Side-chain changes in a minibinder to a putative Leptospira restriction endonuclease

The target, a putative restriction endonuclease from Leptospira or possibly one domain of it, has the sequence: MILWIMALETEIPSGSKNDFDLTEMIHGEERMTPAPLAPHQRLVAKLFIIIQKYLEKHPVGEVILSPMDVIFEEGVNRLQPDLLFVGNKKKSIIQDWVRGIPDIVVEIVSKGTVTRDTVEKKAIYEKYGVPELWLVFPELQCLEIFSWENGRYQIHSSTDLSPSGAESKFLNGLNLTLDILFPSR

The starting design, a minibinder of 71 residues, has the sequence: NIAEGFVSYLSKSPFFLKKVRKVLSKLAEVAESSSDSDDDSDEDVEESIHYYLSYLALKFELAYRQFLASL

Backbone model:
Amino acid sequence: MILWIMALETEIPSGSKNDFDLTEMIHGEERMTPAPLAPHQRLVAKLFIIIQKYLEKHPVGEVILSPMDVIFEEGVNRLQPDLLFVGNKKKSIIQDWVRGIPDIVVEIVSKGTVTRDTVEKKAIYEKYGVPELWLVFPELQCLEIFSWENGRYQIHSSTDLSPSGAESKFLNGLNLTLDILFPSR
Amino acid sequence: NIAEGFVSYLSKSPFFLKKVRKVLSKLAEVAESSSDSDDDSDEDVEESIHYYLSYLALKFELAYRQFLASL
């Protein structure tokens, strides 16, 4: 019985070949994404909940979890940030995938992805002018928020630079403190 | 000159210096644990060193850009 059900369910209607792929395309080259560990996934979920609760009071856009393709340039640069945010003015870029430039992209930097996140992907986000890049360093308990200004990223906010936490130009009034991001057990 | 100005700028940035000291302390801890390790742990140690050095490189790059903007 189970084999019969599985055989019926494996038949895909014609034209539907949209297999979700956990790869990224960086400068036209497909790159495998390392499987995330549980602490990474917990932090992604926590950040999503924090931002979603803010958006319930201040509906200025939409936050989306990974995996989600962000297509900057077909066949060239297609990335899967850990989180993304799209403001209301840009919501048309949210299609089946995100096709365009989100207002915020978030990368949770692990030891296995540090060069990809801090060099390669940062450069790509800078090239296409993503307004804010968030880099989270869990082992250093640090959040860095970069703003795109005149073609280059500059530090906008950091949990290292202010005891009141990090803040975003798109999520006004949301203060991302170390206590919120990394609560004591 | 620019190099002297940058060094002076860094020495006056207490948050930058505090973070650099914390990261250097983490690197020293990794280096001490690796001196007695077998070969399998060397890849984990190298990955940790790379992580901390990459973070430092990012911090220095940003500090230099901020220094230039302050001129």

The site spans target helices bearing Val114, Lys122 and Leu140, strands bearing Phe137, Glu144, Phe146 and Arg152 to Ile155, and loops around Lys111 and Asp160. Throughout, residues numbered above 100 are the target's and all others the binder's. The binder's third helix lies along this surface, presenting Tyr51, Tyr55 and Leu58 to Phe137 and its neighbors, while the second helix reaches Leu140 and Asp160. Every structure and binding effect described here is a computational prediction, not a measurement. Each mutant is compared with the parent sequence, meaning the best design up to that point.

Changing Leu62 to Val in the third helix is computed to be favorable. Leucine rests against the target's Phe146, and valine keeps that contact while adding Ile155. The shorter, branched side chain may fit better between these two hydrophobic strand residues. Val62 enters the parent sequence.

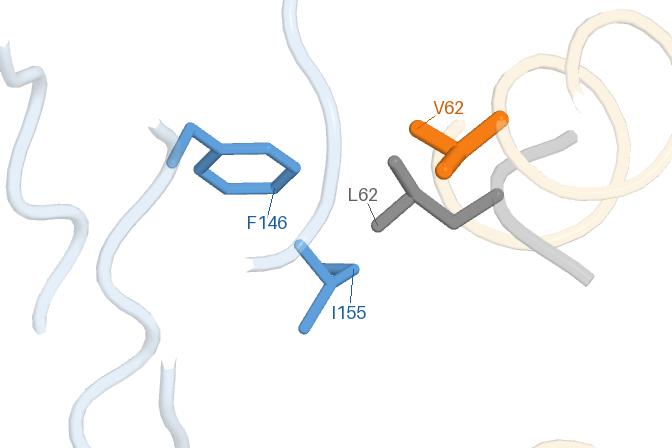
Leu62 to Val beside Phe146 and Ile155, with the old side chain in gray, the new one in orange and target residues in blue. Each close-up shows one of several predicted models, with close polar atoms joined by dashes; a bond that most other predictions lack is treated as absent in the text.

The mutant combining Lys22 to Phe in the second helix with Glu47 to Gln in the third is inferior by the score. Lys22 touches Leu140, hydrogen-bonds to its backbone and forms a salt bridge with Asp160. Phenylalanine keeps only the nonpolar contact, although Lys19 picks up a bond to that backbone. Gln47 still meets Lys111, but without a complementary charge. Either loss of charge could be responsible, and neither change is kept.

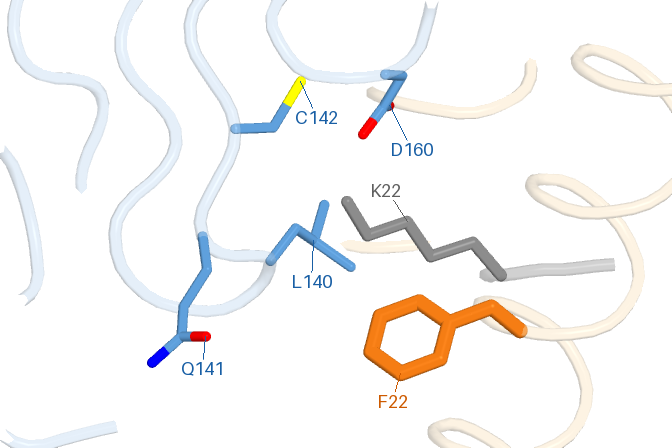
Lys22 to Phe, shown with Leu140, Gln141, Cys142 and Asp160 of the target.

Ser8 to Lys together with Arg65 to Asn is superior by the score. Position 8, in the first helix, has no lasting target contact with either residue. Arg65, in the third, lies against the target's Arg152, bringing two positive charges together, whereas the neutral asparagine only grazes it. Val62 and Gln66 also gain contact with Gln154, and Gln66 bonds to the Ile155 backbone. Relief of repulsion is a plausible explanation, though the two changes are not separated. Both are carried forward.

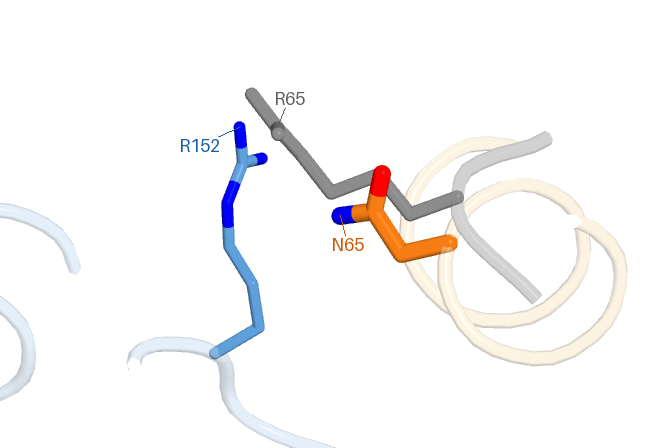
Arg65 to Asn next to the target's Arg152.

Replacing Lys22 with Met is computed to be unfavorable. In this parent the lysine only brushes Leu140, and methionine makes fuller contact, while Gln66 loses its packing against Ile155. As with phenylalanine, a nonpolar side chain at Leu140 brings no benefit, perhaps because a positive charge better suits the neighborhood of Asp160. Lys22 stays.

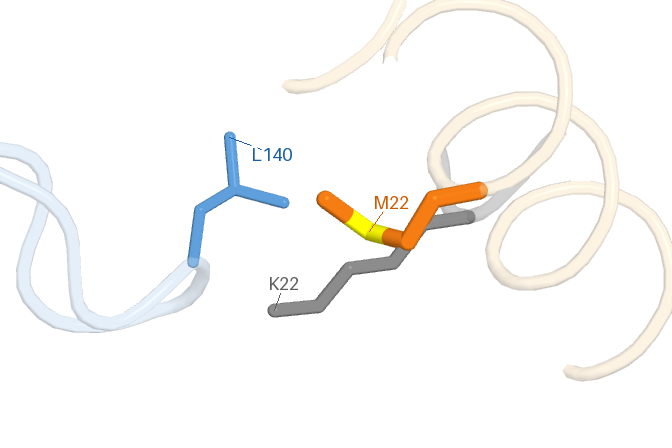
Lys22 to Met next to the target's Leu140.

With Tyr52 to Phe and Leu58 to Phe, both in the third helix, the mutant is inferior by the score. Phe52 adds Glu139 to the existing Leu140 contact, and Phe58 adds Thr118 and Leu135 to Lys122, Phe137 and Phe146. However, His50 loses Val114, and Tyr51 loses both Phe137 and its hydrogen bond to the Val109 backbone. The larger residue at 58 may displace the helix, although the missing hydroxyl at 52 could also matter. The parent is retained.

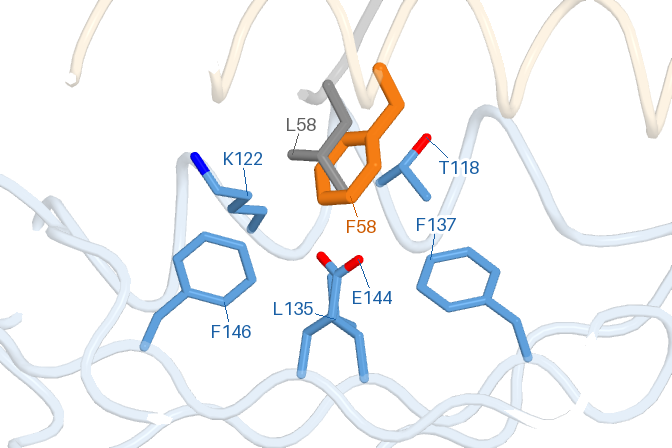
Leu58 to Phe among the target's Thr118, Lys122, Leu135, Phe137, Glu144 and Phe146.

Gln66 to Glu, near the end of the third helix, is computed to be favorable. Glutamate preserves the Gln154 contact and the hydrogen bond to the Ile155 backbone, but no longer packs against Ile155. Elsewhere, Lys18 bonds to the Asp160 backbone, Lys19 pairs with Glu144 and Lys22 regains Leu140, while His50, Tyr51 and Leu58 each lose a hydrophobic contact. A carboxylate may accept the backbone hydrogen bond more strongly than an amide does, though the wider rearrangement leaves the cause uncertain. Glu66 is adopted.

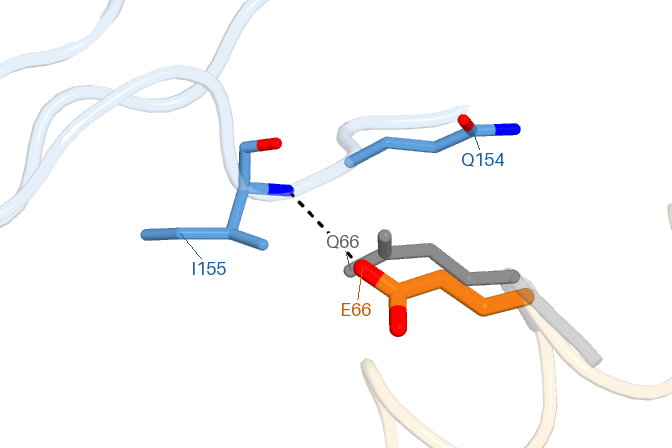
Gln66 to Glu beside the target's Gln154 and Ile155.

The pairing of Leu17 to Met with Ala63 to Leu is far inferior by the score. Position 17, in the second helix, stays clear of the target, and Leu63, in the third, just reaches Ile155, which alanine does not. Tyr51 and Leu58 recover aromatic contacts, but the newly gained interactions of Lys18, Lys19 and Lys22 disappear. This suggests a shift of the second helix, which cannot be assigned to either change from this mutant alone. Both are discarded.

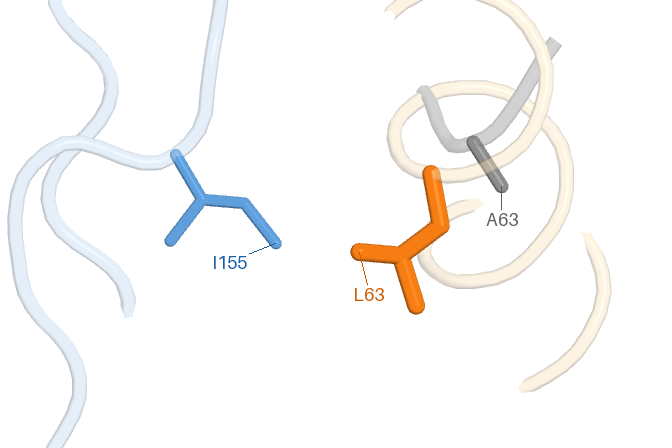
Ala63 to Leu near the target's Ile155.

Shortening Asn65 to Ser is computed to be unfavorable. In this parent asparagine lies against Arg152, whereas serine scarcely reaches it, and a new contact between Val62 and Ile155 does not compensate. The position seems to need enough length to meet Arg152 without sharing its charge, so Asn65 remains.

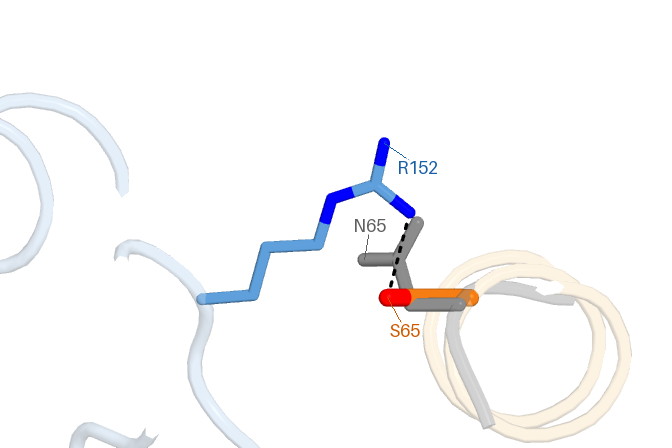
Asn65 to Ser next to the target's Arg152.

Ala63 to Leu on its own is inferior by the score. Leucine again makes only a glancing contact with Ile155, while Tyr51, Leu58 and Val62 gain contacts with Phe137, Phe146 and Gln154, respectively. These gains do not explain the result. The penalty is smaller than in the double mutant, suggesting that Met17 adds a cost there. Ala63 is kept.

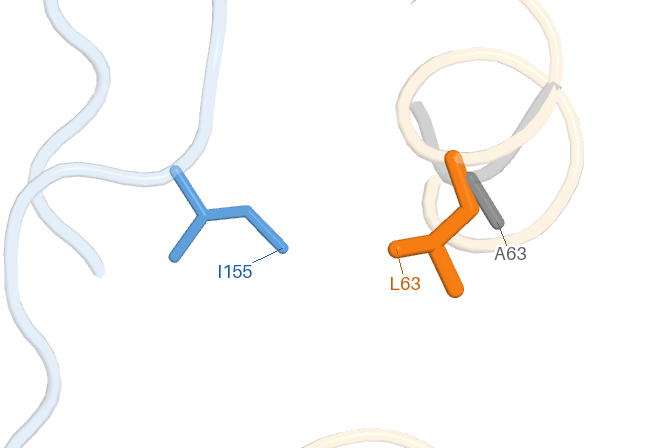
Ala63 to Leu as a single change, shown with the target's Ile155.

Tyr55 to His, in the middle of the third helix, is about equivalent by the score. Tyrosine lies against Phe137, Leu140 and Glu144 and hydrogen-bonds to the last of these. Histidine keeps the two hydrophobic partners but loses Glu144, while His50, Tyr51 and Leu58 regain contacts. The hydrogen bond thus appears dispensable, at least with a ring in place. The parent keeps Tyr55.

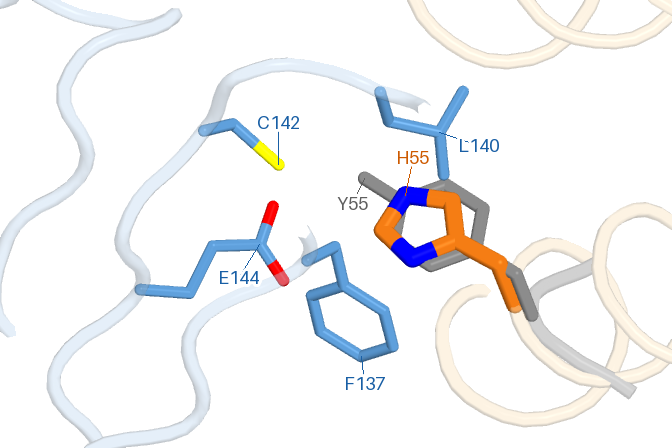
Tyr55 to His among the target's Phe137, Leu140, Cys142 and Glu144.

Changing Tyr55 to Met is computed to be strongly unfavorable. Methionine, like histidine, touches Phe137 and Leu140 and loses Glu144, but no gains appear elsewhere. The contrast suggests that a flat, rigid ring seats against this patch in a way that a flexible chain cannot. The change is rejected.

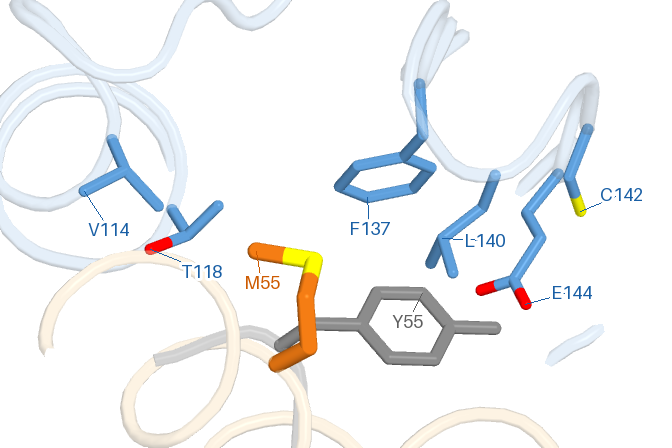
Tyr55 to Met among the target's Val114, Thr118, Phe137, Leu140, Cys142 and Glu144.

A mutant carrying Arg21 to Lys and Asn65 to Ser is markedly inferior by the score. Position 21, in the second helix, has no persistent target contact before or after. Serine again weakens the contact with Arg152, while Tyr51 regains Phe137. The decline exceeds that of Ser65 alone, for reasons the contacts do not reveal, and neither change is taken up.

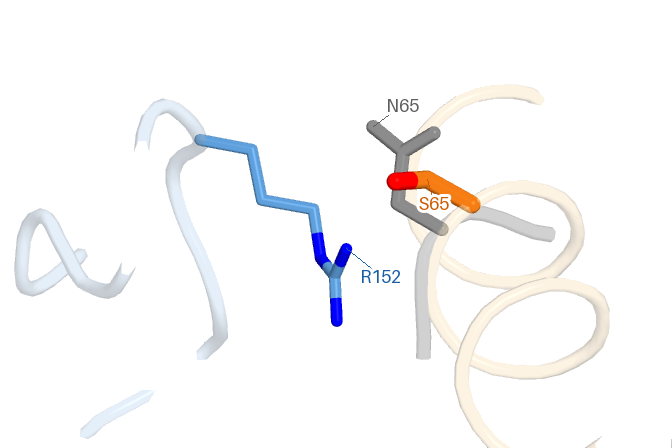
Asn65 to Ser in the double mutant, beside the target's Arg152.

Reversing a charge in the second helix, Lys19 to Asp, is computed to be roughly neutral. Lysine forms salt bridges with Glu144 and Asp160, while aspartate loses both and puts a like charge near Asp160. Meanwhile, Tyr51 and Leu58 regain Phe137, and Tyr55 reaches Cys142. Either this packing offsets the electrostatic loss or the bridges contribute little. The parent is unchanged.

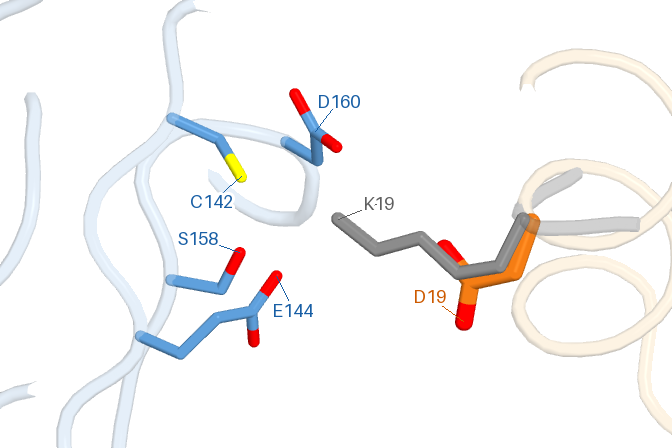
Lys19 to Asp, shown with the target's Cys142, Glu144, Ser158 and Asp160.

Lys19 to Ser combined with Ser33 to Ala, both in the second helix, is superior by the score. Ser19 gives up the salt bridges and makes no regular target contact, and position 33 has none in either form. Tyr51 and Leu58 again recover Phe137, and Lys59 settles against Glu144, although Leu58 loses Thr118. Serine may allow the packing seen with aspartate without its repulsion, and alanine may stabilize the helix, but their shares are unresolved. Both join the parent sequence.

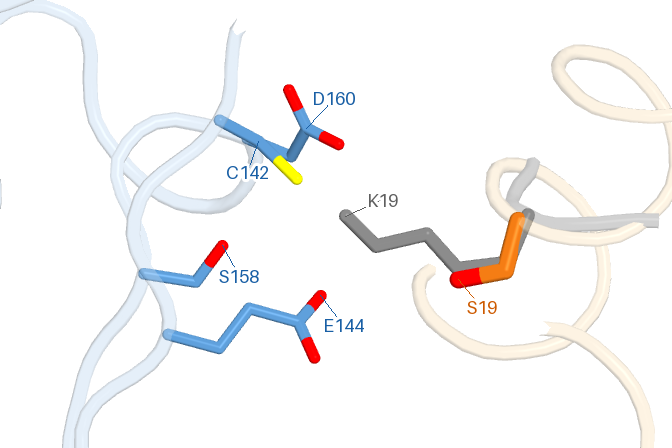
Lys19 to Ser, shown with the target's Cys142, Glu144, Ser158 and Asp160.

Arg21 to Lys alone leaves the score essentially unchanged. Neither residue engages the target, and the positive charge is conserved. Its earlier pairing with Ser65 may therefore reflect the combination, or the different parent, more than lysine itself. Arg21 is retained.

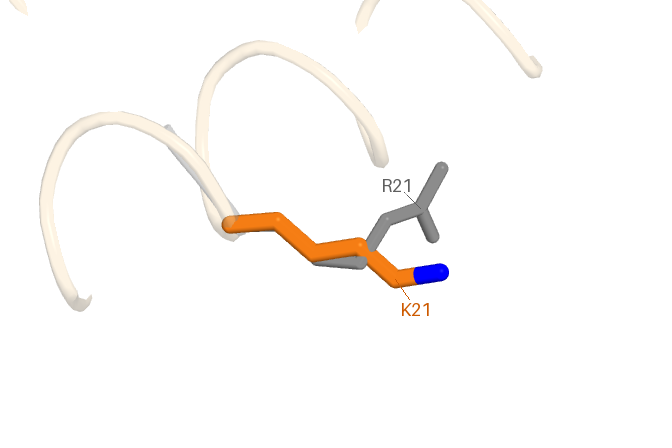
Arg21 to Lys, with no target residue close enough to be drawn.

The best design overall carries Lys8, Ser19, Ala33, Val62, Asn65 and Glu66. It is far superior to the starting design by the score, and its interface is predicted with confidence. Its sequence is: NIAEGFVKYLSKSPFFLKSVRKVLSKLAEVAEASSDSDDDSDEDVEESIHYYLSYLALKFEVAYNEFLASL

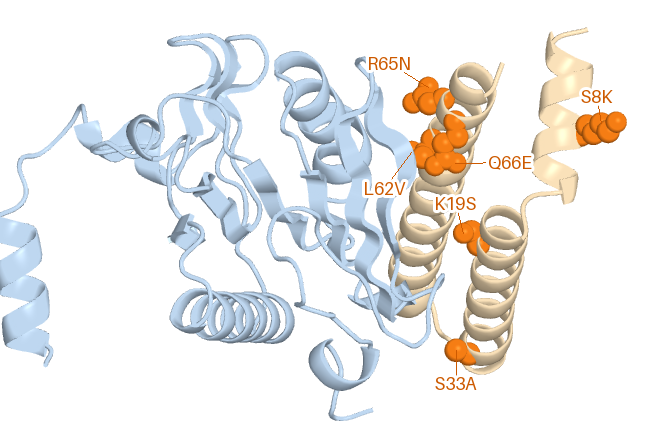
The whole final complex, with the target in pale blue, the binder in pale orange and side chains that differ from the start as orange spheres.

Against this target, the predictions favor a helix that covers the surface around Phe137 and Leu140 with aromatic residues at 51, 52 and 55 and a leucine at 58. Tyr51, never varied, reaches from Val109 to Leu140, and position 55 appears to need a ring, with tyrosine or histidine serving. Further along, the preferred residues are a compact valine at 62 against Phe146, a small alanine at 63, a neutral asparagine at 65 against Arg152, and a glutamate at 66 bonded to the Ile155 backbone. Around this core, the model pairs Lys22 with Asp160, Lys59 with Glu144 and Glu61 with Lys122, whereas position 19 needs no salt bridge.

The predictions disfavor nonpolar replacements for Lys22, methionine at 55, leucine at 63 and serine at 65. Less certainly, because they are tested only in pairs, they also disfavor arginine facing Arg152 and phenylalanines at 52 and 58. Additional contacts alone are a poor guide to predicted binding, since several mutants gain them and still fall behind their parent.